# Editing a minibinder against the HicA toxin

An arginine juts from a strand of the HicA toxin from Chloroflexota, meeting acidic side chains on a 71-residue minibinder. Nearby, the target's strands and a helix present a mix of hydrophobic residues, histidines and charges.

Target sequence: MTGLPPLKVREVVKGLQTLGFEKIRQKGGHAIFHHQDCRRALIPIHPAKTVSPYLLSDILKHLEIEENEFLRAAGRR

Starting binder: QKPPSKEELRELFDLAMDALETGSEEAFERLMERAREMGFETLEELAAALRKQKSAAYAMVGEELLDELEQ

The binder's first helix sets Asp14, Met17, Asp18 and Glu21 around that arginine, target Arg40. Its fourth helix covers target Leu42, Leu55, Ile59 and His62.

All structures and outcomes here are computed, not measured, with each effect drawn from a comparison of predicted interfaces. Each variant edits the template, meaning the best binder so far, and is judged against it.

## Phe13 to Pro

Introduced into the binder, Phe13 to Pro compromises predicted affinity. Phe13 rests against target His62, whereas the variant has no reliable docked position. Proline probably disturbs the first helix as well as removing the ring.

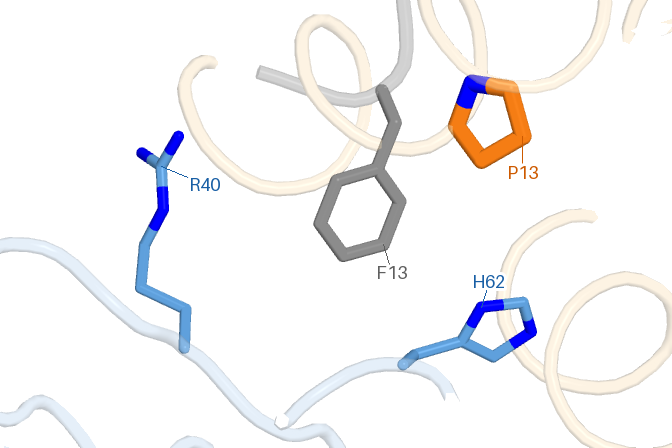
Phe13 to Pro, with the old side chain gray, the new one orange, and target Arg40 and His62 blue. The close-ups each come from a single predicted structure, whose polar contacts are dashed; some don't hold up in repeat predictions, and the text doesn't count them.

## Met17 to Gln and Met60 to Leu

Swapping in Gln for Met17 and Leu for Met60 is expected to leave a weaker binder. Met17 lies on target Ile32, Arg40 and Ala41, and Met60 on target Leu42, Leu55 and Ile59. The variant cannot be placed with confidence, and this pair alone cannot show which edit is responsible.

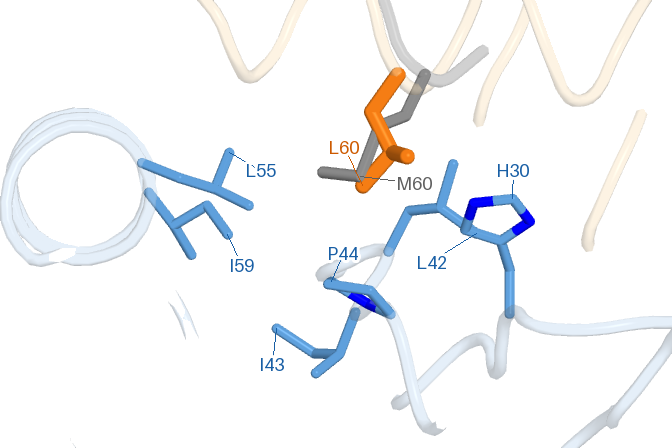
Met60 to Leu among target Leu42, Leu55 and Ile59.

## Ala56 to Arg

When Ala56 to Arg is introduced, modelled binding is essentially unchanged. At the start of the fourth helix, arginine keeps alanine's packing against target Asp58, loses a backbone hydrogen bond to it and reaches target Leu55. The gain and loss may cancel, and the template stays.

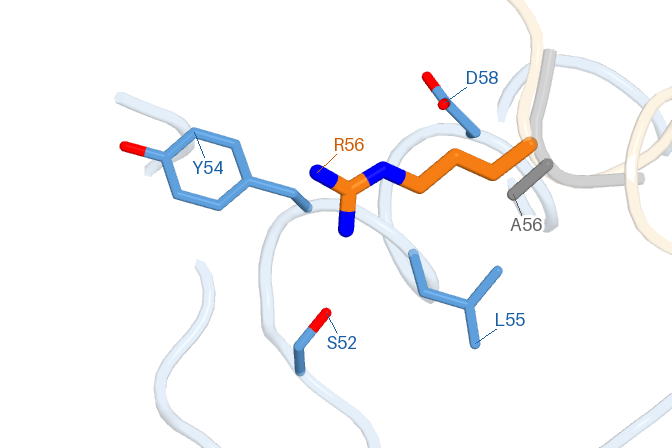
Ala56 to Arg beside target Leu55 and Asp58.

## Glu21 to Trp, Lys54 to His and Ala57 to His

Applied together, Glu21 to Trp, Lys54 to His and Ala57 to His disfavor predicted binding. In the template, Glu21 forms a salt bridge with target Arg40, Lys54 grazes target Asp58, and Ala57 sits against target His62. The variant's placement is uncertain, so lost charge and added bulk are only plausible causes.

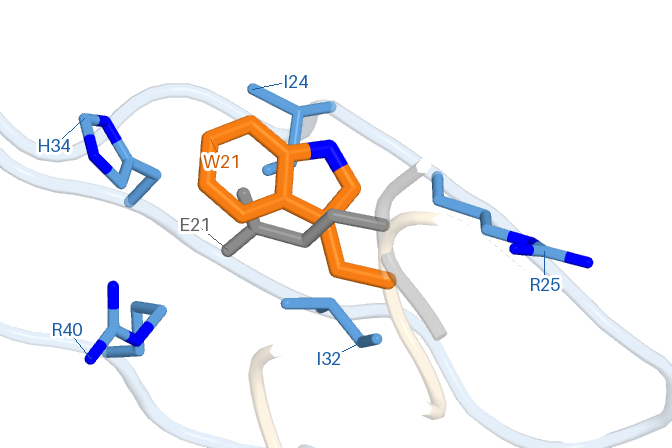
Glu21 to Trp near target Ile24, Ile32 and Arg40.

## Glu21 to Met, Val61 to Ile and Glu63 to Leu

With Glu21 to Met, Val61 to Ile and Glu63 to Leu, computed affinity seems lower than the template's. Val61 touches target Leu42, and Glu63 has no steady partner. No dependable complex emerges after the edits. Methionine cannot replace Glu21's salt bridge to target Arg40, which may contribute.

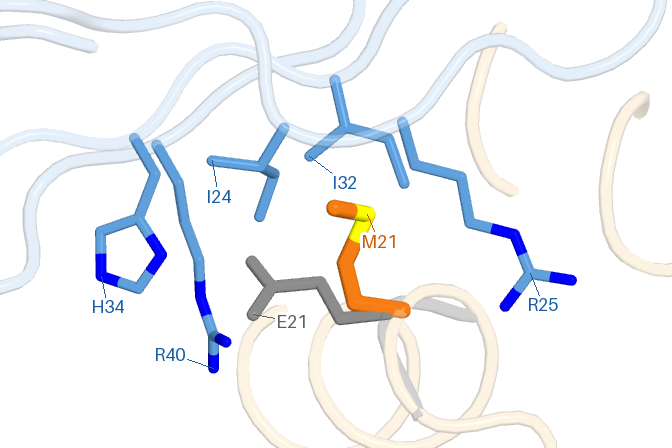
Glu21 to Met, laid onto the earlier design's pose, near target Ile32 and Arg40.

## Thr22 to Tyr and Ser55 to Gln

The predicted effect of Thr22 to Tyr with Ser55 to Gln is neutral. Either residue at position 22 only brushes target Arg25. Gln55 gives up serine's hydrogen bond to target Asp58, suggesting that this loop contact is dispensable. Neither edit is kept.

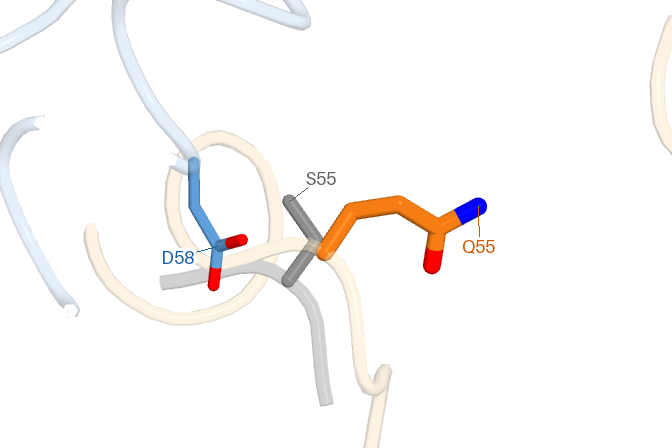
Ser55 to Gln beside target Asp58.

## Met60 to Leu

Introduced alone, Met60 to Leu improves predicted affinity, and this variant becomes the template. Leucine keeps target Leu42 and Leu55 while trading target Ile59 for His30, and binder Ala56 gains contact with target Leu55. The shorter, less flexible side chain may fit this hydrophobic patch better. The result also casts suspicion on Met17 to Gln in the earlier pair.

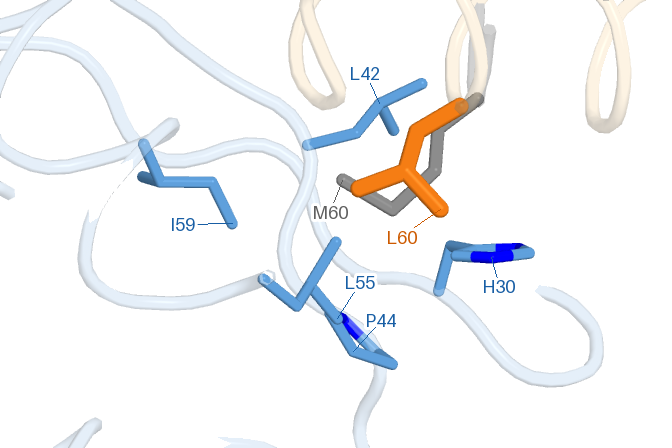
Met60 to Leu among target His30, Leu42, Leu55 and Ile59.

## Ala57 to His

Swapping in His for Ala57 is predicted to leave a weaker binder. Alanine touches only target His62, while histidine adds target Ala41, Ile59 and a hydrogen bond to the backbone of target Leu42. However, binder Asp14 loses its salt bridge to target Arg40, and binder Ala56 its packing on target Asp58. The ring may make room for itself at their expense.

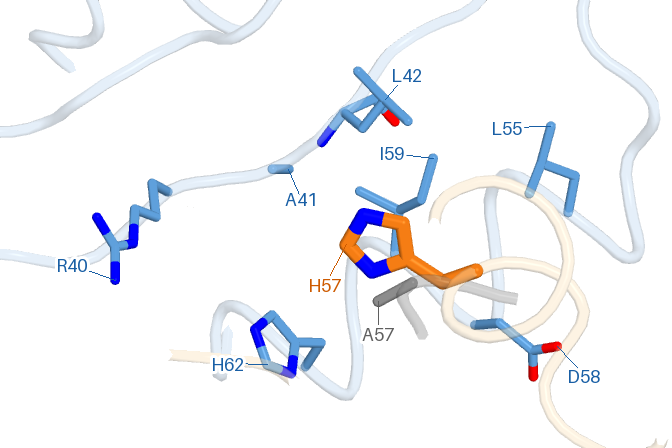
Ala57 to His among target Ala41, Leu42, Ile59 and His62.

## Leu20 to Val

When Leu20 to Val enters the template, modelled binding is greatly weakened. Leucine's backbone hydrogen bond to target Arg25 gives way to glancing contact with target Arg25 and Ile32, and binder Ala57 leaves target His62. Valine is shorter and less suited to a helix, so it may change how the first helix sits.

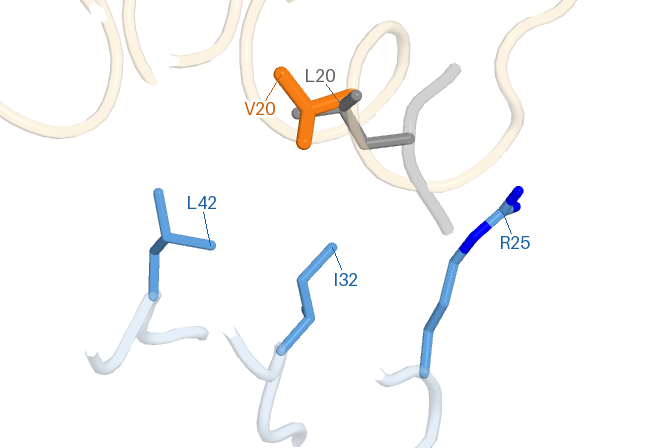
Leu20 to Val near target Arg25, Ile32 and Leu42.

## Lys54 to Met

Applied to the template, Lys54 to Met disfavors computed binding. This loop residue exchanges a faint contact with target Asp58 for a backbone hydrogen bond to target Tyr54, while binder Asp14 loses its salt bridge to target Arg40. Removing a positive charge near the target's aspartate may also carry a cost.

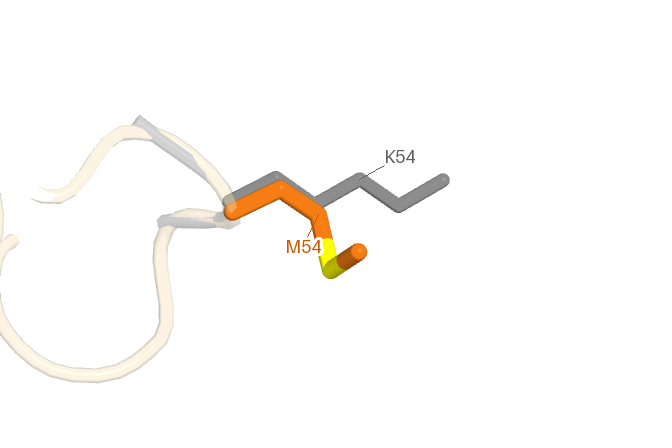
Lys54 to Met, with no target residue close enough to draw.

## Tyr58 to Gln

The Tyr58 to Gln variant's predicted affinity appears far lower than the template's. Tyrosine only skims target His62, glutamine has no lasting contact, and binder Ala57 loses that histidine too. These small changes hardly explain so large a drop, though the ring may help position the fourth helix.

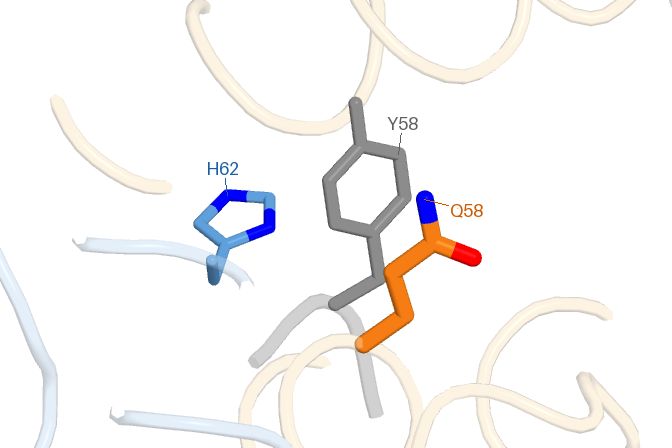
Tyr58 to Gln beside target His62.

## Phe13 to Gln and Glu21 to Trp

The effect of Phe13 to Gln with Glu21 to Trp is a large reduction in predicted binding. In the template, Phe13 meets target His62, and Glu21 engages target Ile32, His34 and Arg40. The variant has no trustworthy placement, perhaps because the first helix loses both footholds.

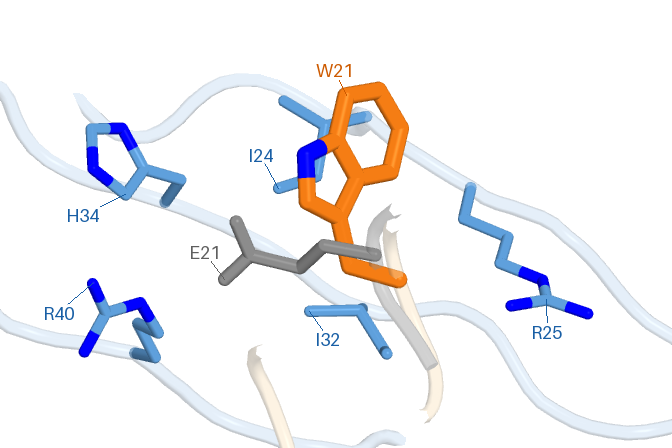
Glu21 to Trp near target Ile32, His34 and Arg40.

## Gly23 to Asp, Glu33 to Arg and Glu68 to Leu

Introduced together, Gly23 to Asp, Glu33 to Arg and Glu68 to Leu improve computed affinity, and all three join the template. Where glycine had no steady partner, Asp23 forms a salt bridge with target Lys27. Leu68 leans on the same lysine, which Glu68 scarcely reached, while Arg33 in the second helix stays out of contact. Engaging both the lysine's charge and its hydrocarbon stem may help, but no edit can be credited separately.

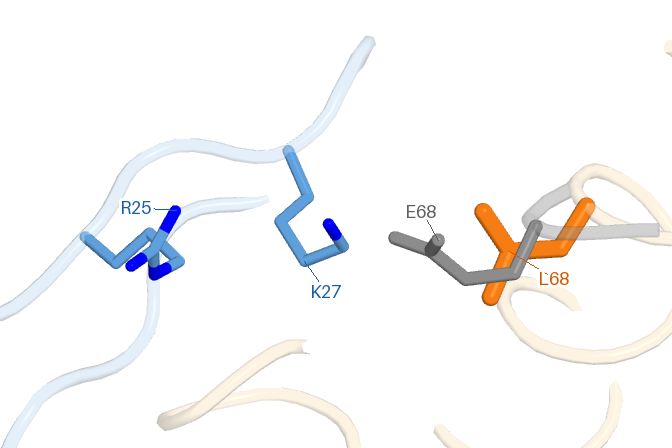
Glu68 to Leu near target Arg25 and Lys27.

## Leu60 to Met

Swapping Met back in for Leu60 is expected to leave a weaker binder. Methionine keeps leucine's current partners, target Leu42 and Ile59, and adds target His30, Pro44 and Leu55, but binder Ala56 loses target Leu55. Fit seems to matter more than reach here.

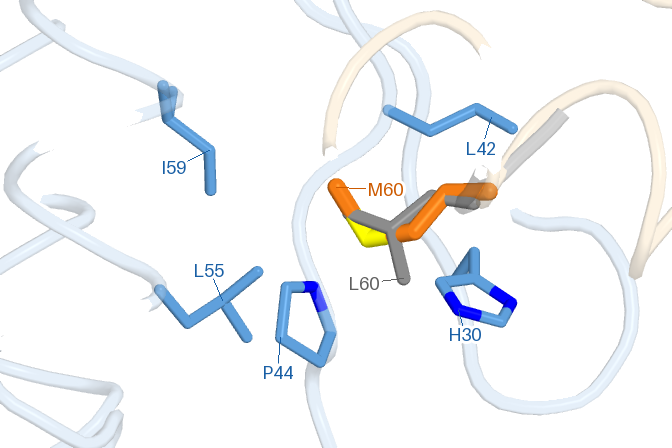
Leu60 to Met among target His30, Leu42, Pro44, Leu55 and Ile59.

## Arg10 to Lys and Ala56 to Arg

When Arg10 to Lys and Ala56 to Arg are introduced, predicted binding is weakened. Position 10 loses a marginal contact with target His62. Arg56 adds packing on target Tyr54 and a salt bridge to target Asp58, but binder Leu60 leaves target Ile59, possibly a sign of poorer seating.

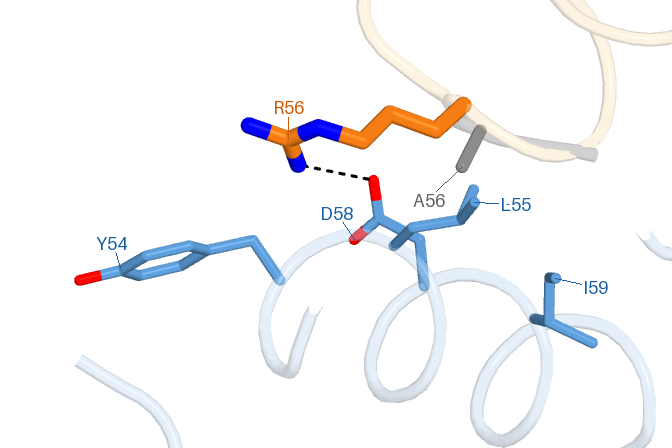
Ala56 to Arg near target Tyr54, Asp58 and Ile59.

## Ala56 to Arg on the current template

Applied alone, Ala56 to Arg disfavors modelled binding, so the previous loss does not require Lys10. Arginine makes the same new contacts, while binder Glu63 parts from target His30. The contacts do not clearly explain the drop. Since this edit is neutral in the starting binder, its effect appears to depend on its surroundings.

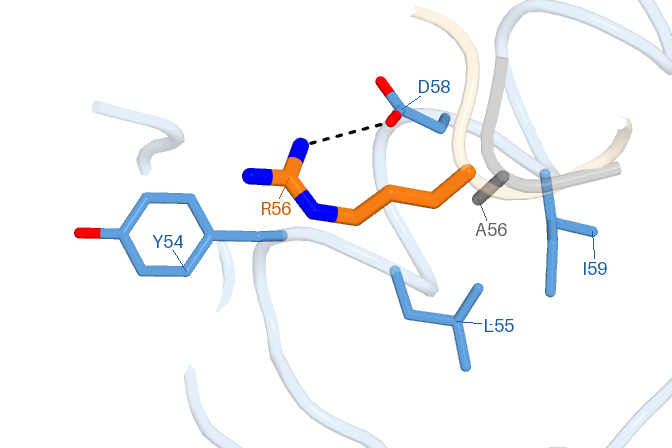
Ala56 to Arg near target Tyr54, Leu55 and Asp58.

## Leu20 to Met, Ala56 to Arg and Ala57 to Phe

With Leu20 to Met, Ala56 to Arg and Ala57 to Phe, predicted affinity looks far lower. Position 20 lets go of target Lys27, and position 56 of target Asp58. Phe57 spreads beyond target His62 onto Leu42, Asp58 and Ile59, while binder Leu60, Val61 and Glu63 each lose a contact. The added bulk may wedge the fourth helix away.

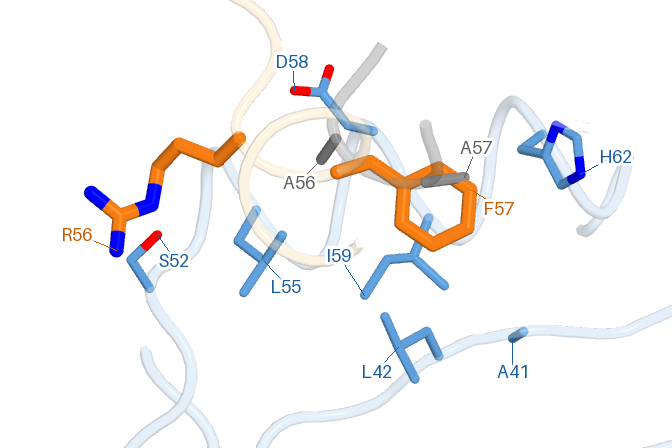
Ala57 to Phe and Ala56 to Arg among target Leu42, Leu55, Asp58, Ile59 and His62.

## Ser55 to Asn and Glu64 to Thr

The computed effect of Ser55 to Asn with Glu64 to Thr is an improvement in binding, and both are carried forward. Asn55 settles against target Asp58, where serine no longer had a steady contact. Thr64 keeps glutamate's contact with target Lys27 and hydrogen bond to target His30, but leaves target Leu42, which binder Met17 now reaches. Either the new loop packing or the removal of charge beside a hydrophobic patch could be responsible.

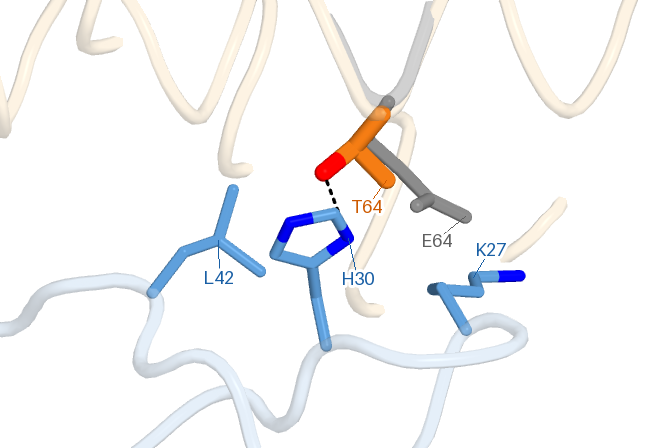
Glu64 to Thr near target Lys27, His30 and Leu42.

## Phe13 to Val, Leu20 to Met and Leu60 to Met

Introduced together, Phe13 to Val, Leu20 to Met and Leu60 to Met compromise predicted affinity. Position 13 nearly loses target His62, position 20 nearly loses target Lys27, and Met60 trades target Ile59 for His30, Pro44 and Leu55. Binder Arg10 gains polar contacts, but binder Asp14 releases target Arg40. A loosened first helix may add to the known cost of Met60.

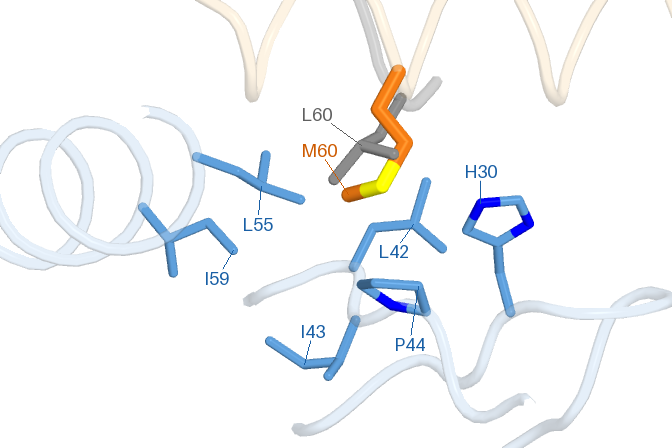
Leu60 to Met among target His30, Leu42, Pro44 and Leu55.

## The final template

The best design is the Ser55 to Asn and Glu64 to Thr variant, which also carries Gly23 to Asp, Glu33 to Arg, Met60 to Leu and Glu68 to Leu. It is predicted to bind far better than the start, with a confidently modelled interface.

Final binder: QKPPSKEELRELFDLAMDALETDSEEAFERLMRRAREMGFETLEELAAALRKQKNAAYALVGETLLDLLEQ

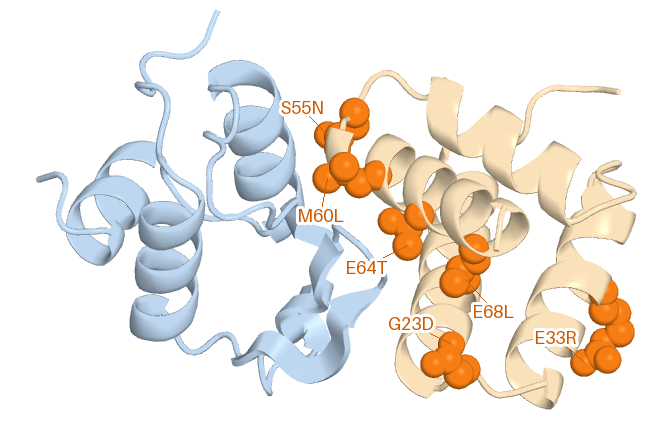
The final complex, with the target pale blue, the binder pale orange and side chains that differ from the start as orange spheres.

## What HicA wants from a binder

The predictions favor acidic binder residues facing the target's basic strands: Asp14, Asp18 and Glu21 around target Arg40, and Asp23 by target Arg25 and Lys27. Hydrophobic side chains accompany them, with binder Phe13 on target His62, Met17 on target Ile32 and Leu42, and Leu20 on target Lys27.

On the binder's fourth helix, they favor small residues at 56 and 57, tyrosine at 58, and leucine over methionine at 60. Polar Asn55 and Thr64 suit target Asp58 and His30, although they, like binder Asp23, Arg33 and Leu68, are supported only in combination.

The predictions argue against proline in the first helix, valine at 20, bulk at 56 or 57, and combinations that remove Glu21. Above all, they warn against choosing a side chain for its extra contacts without checking what the rest of the binder gives up.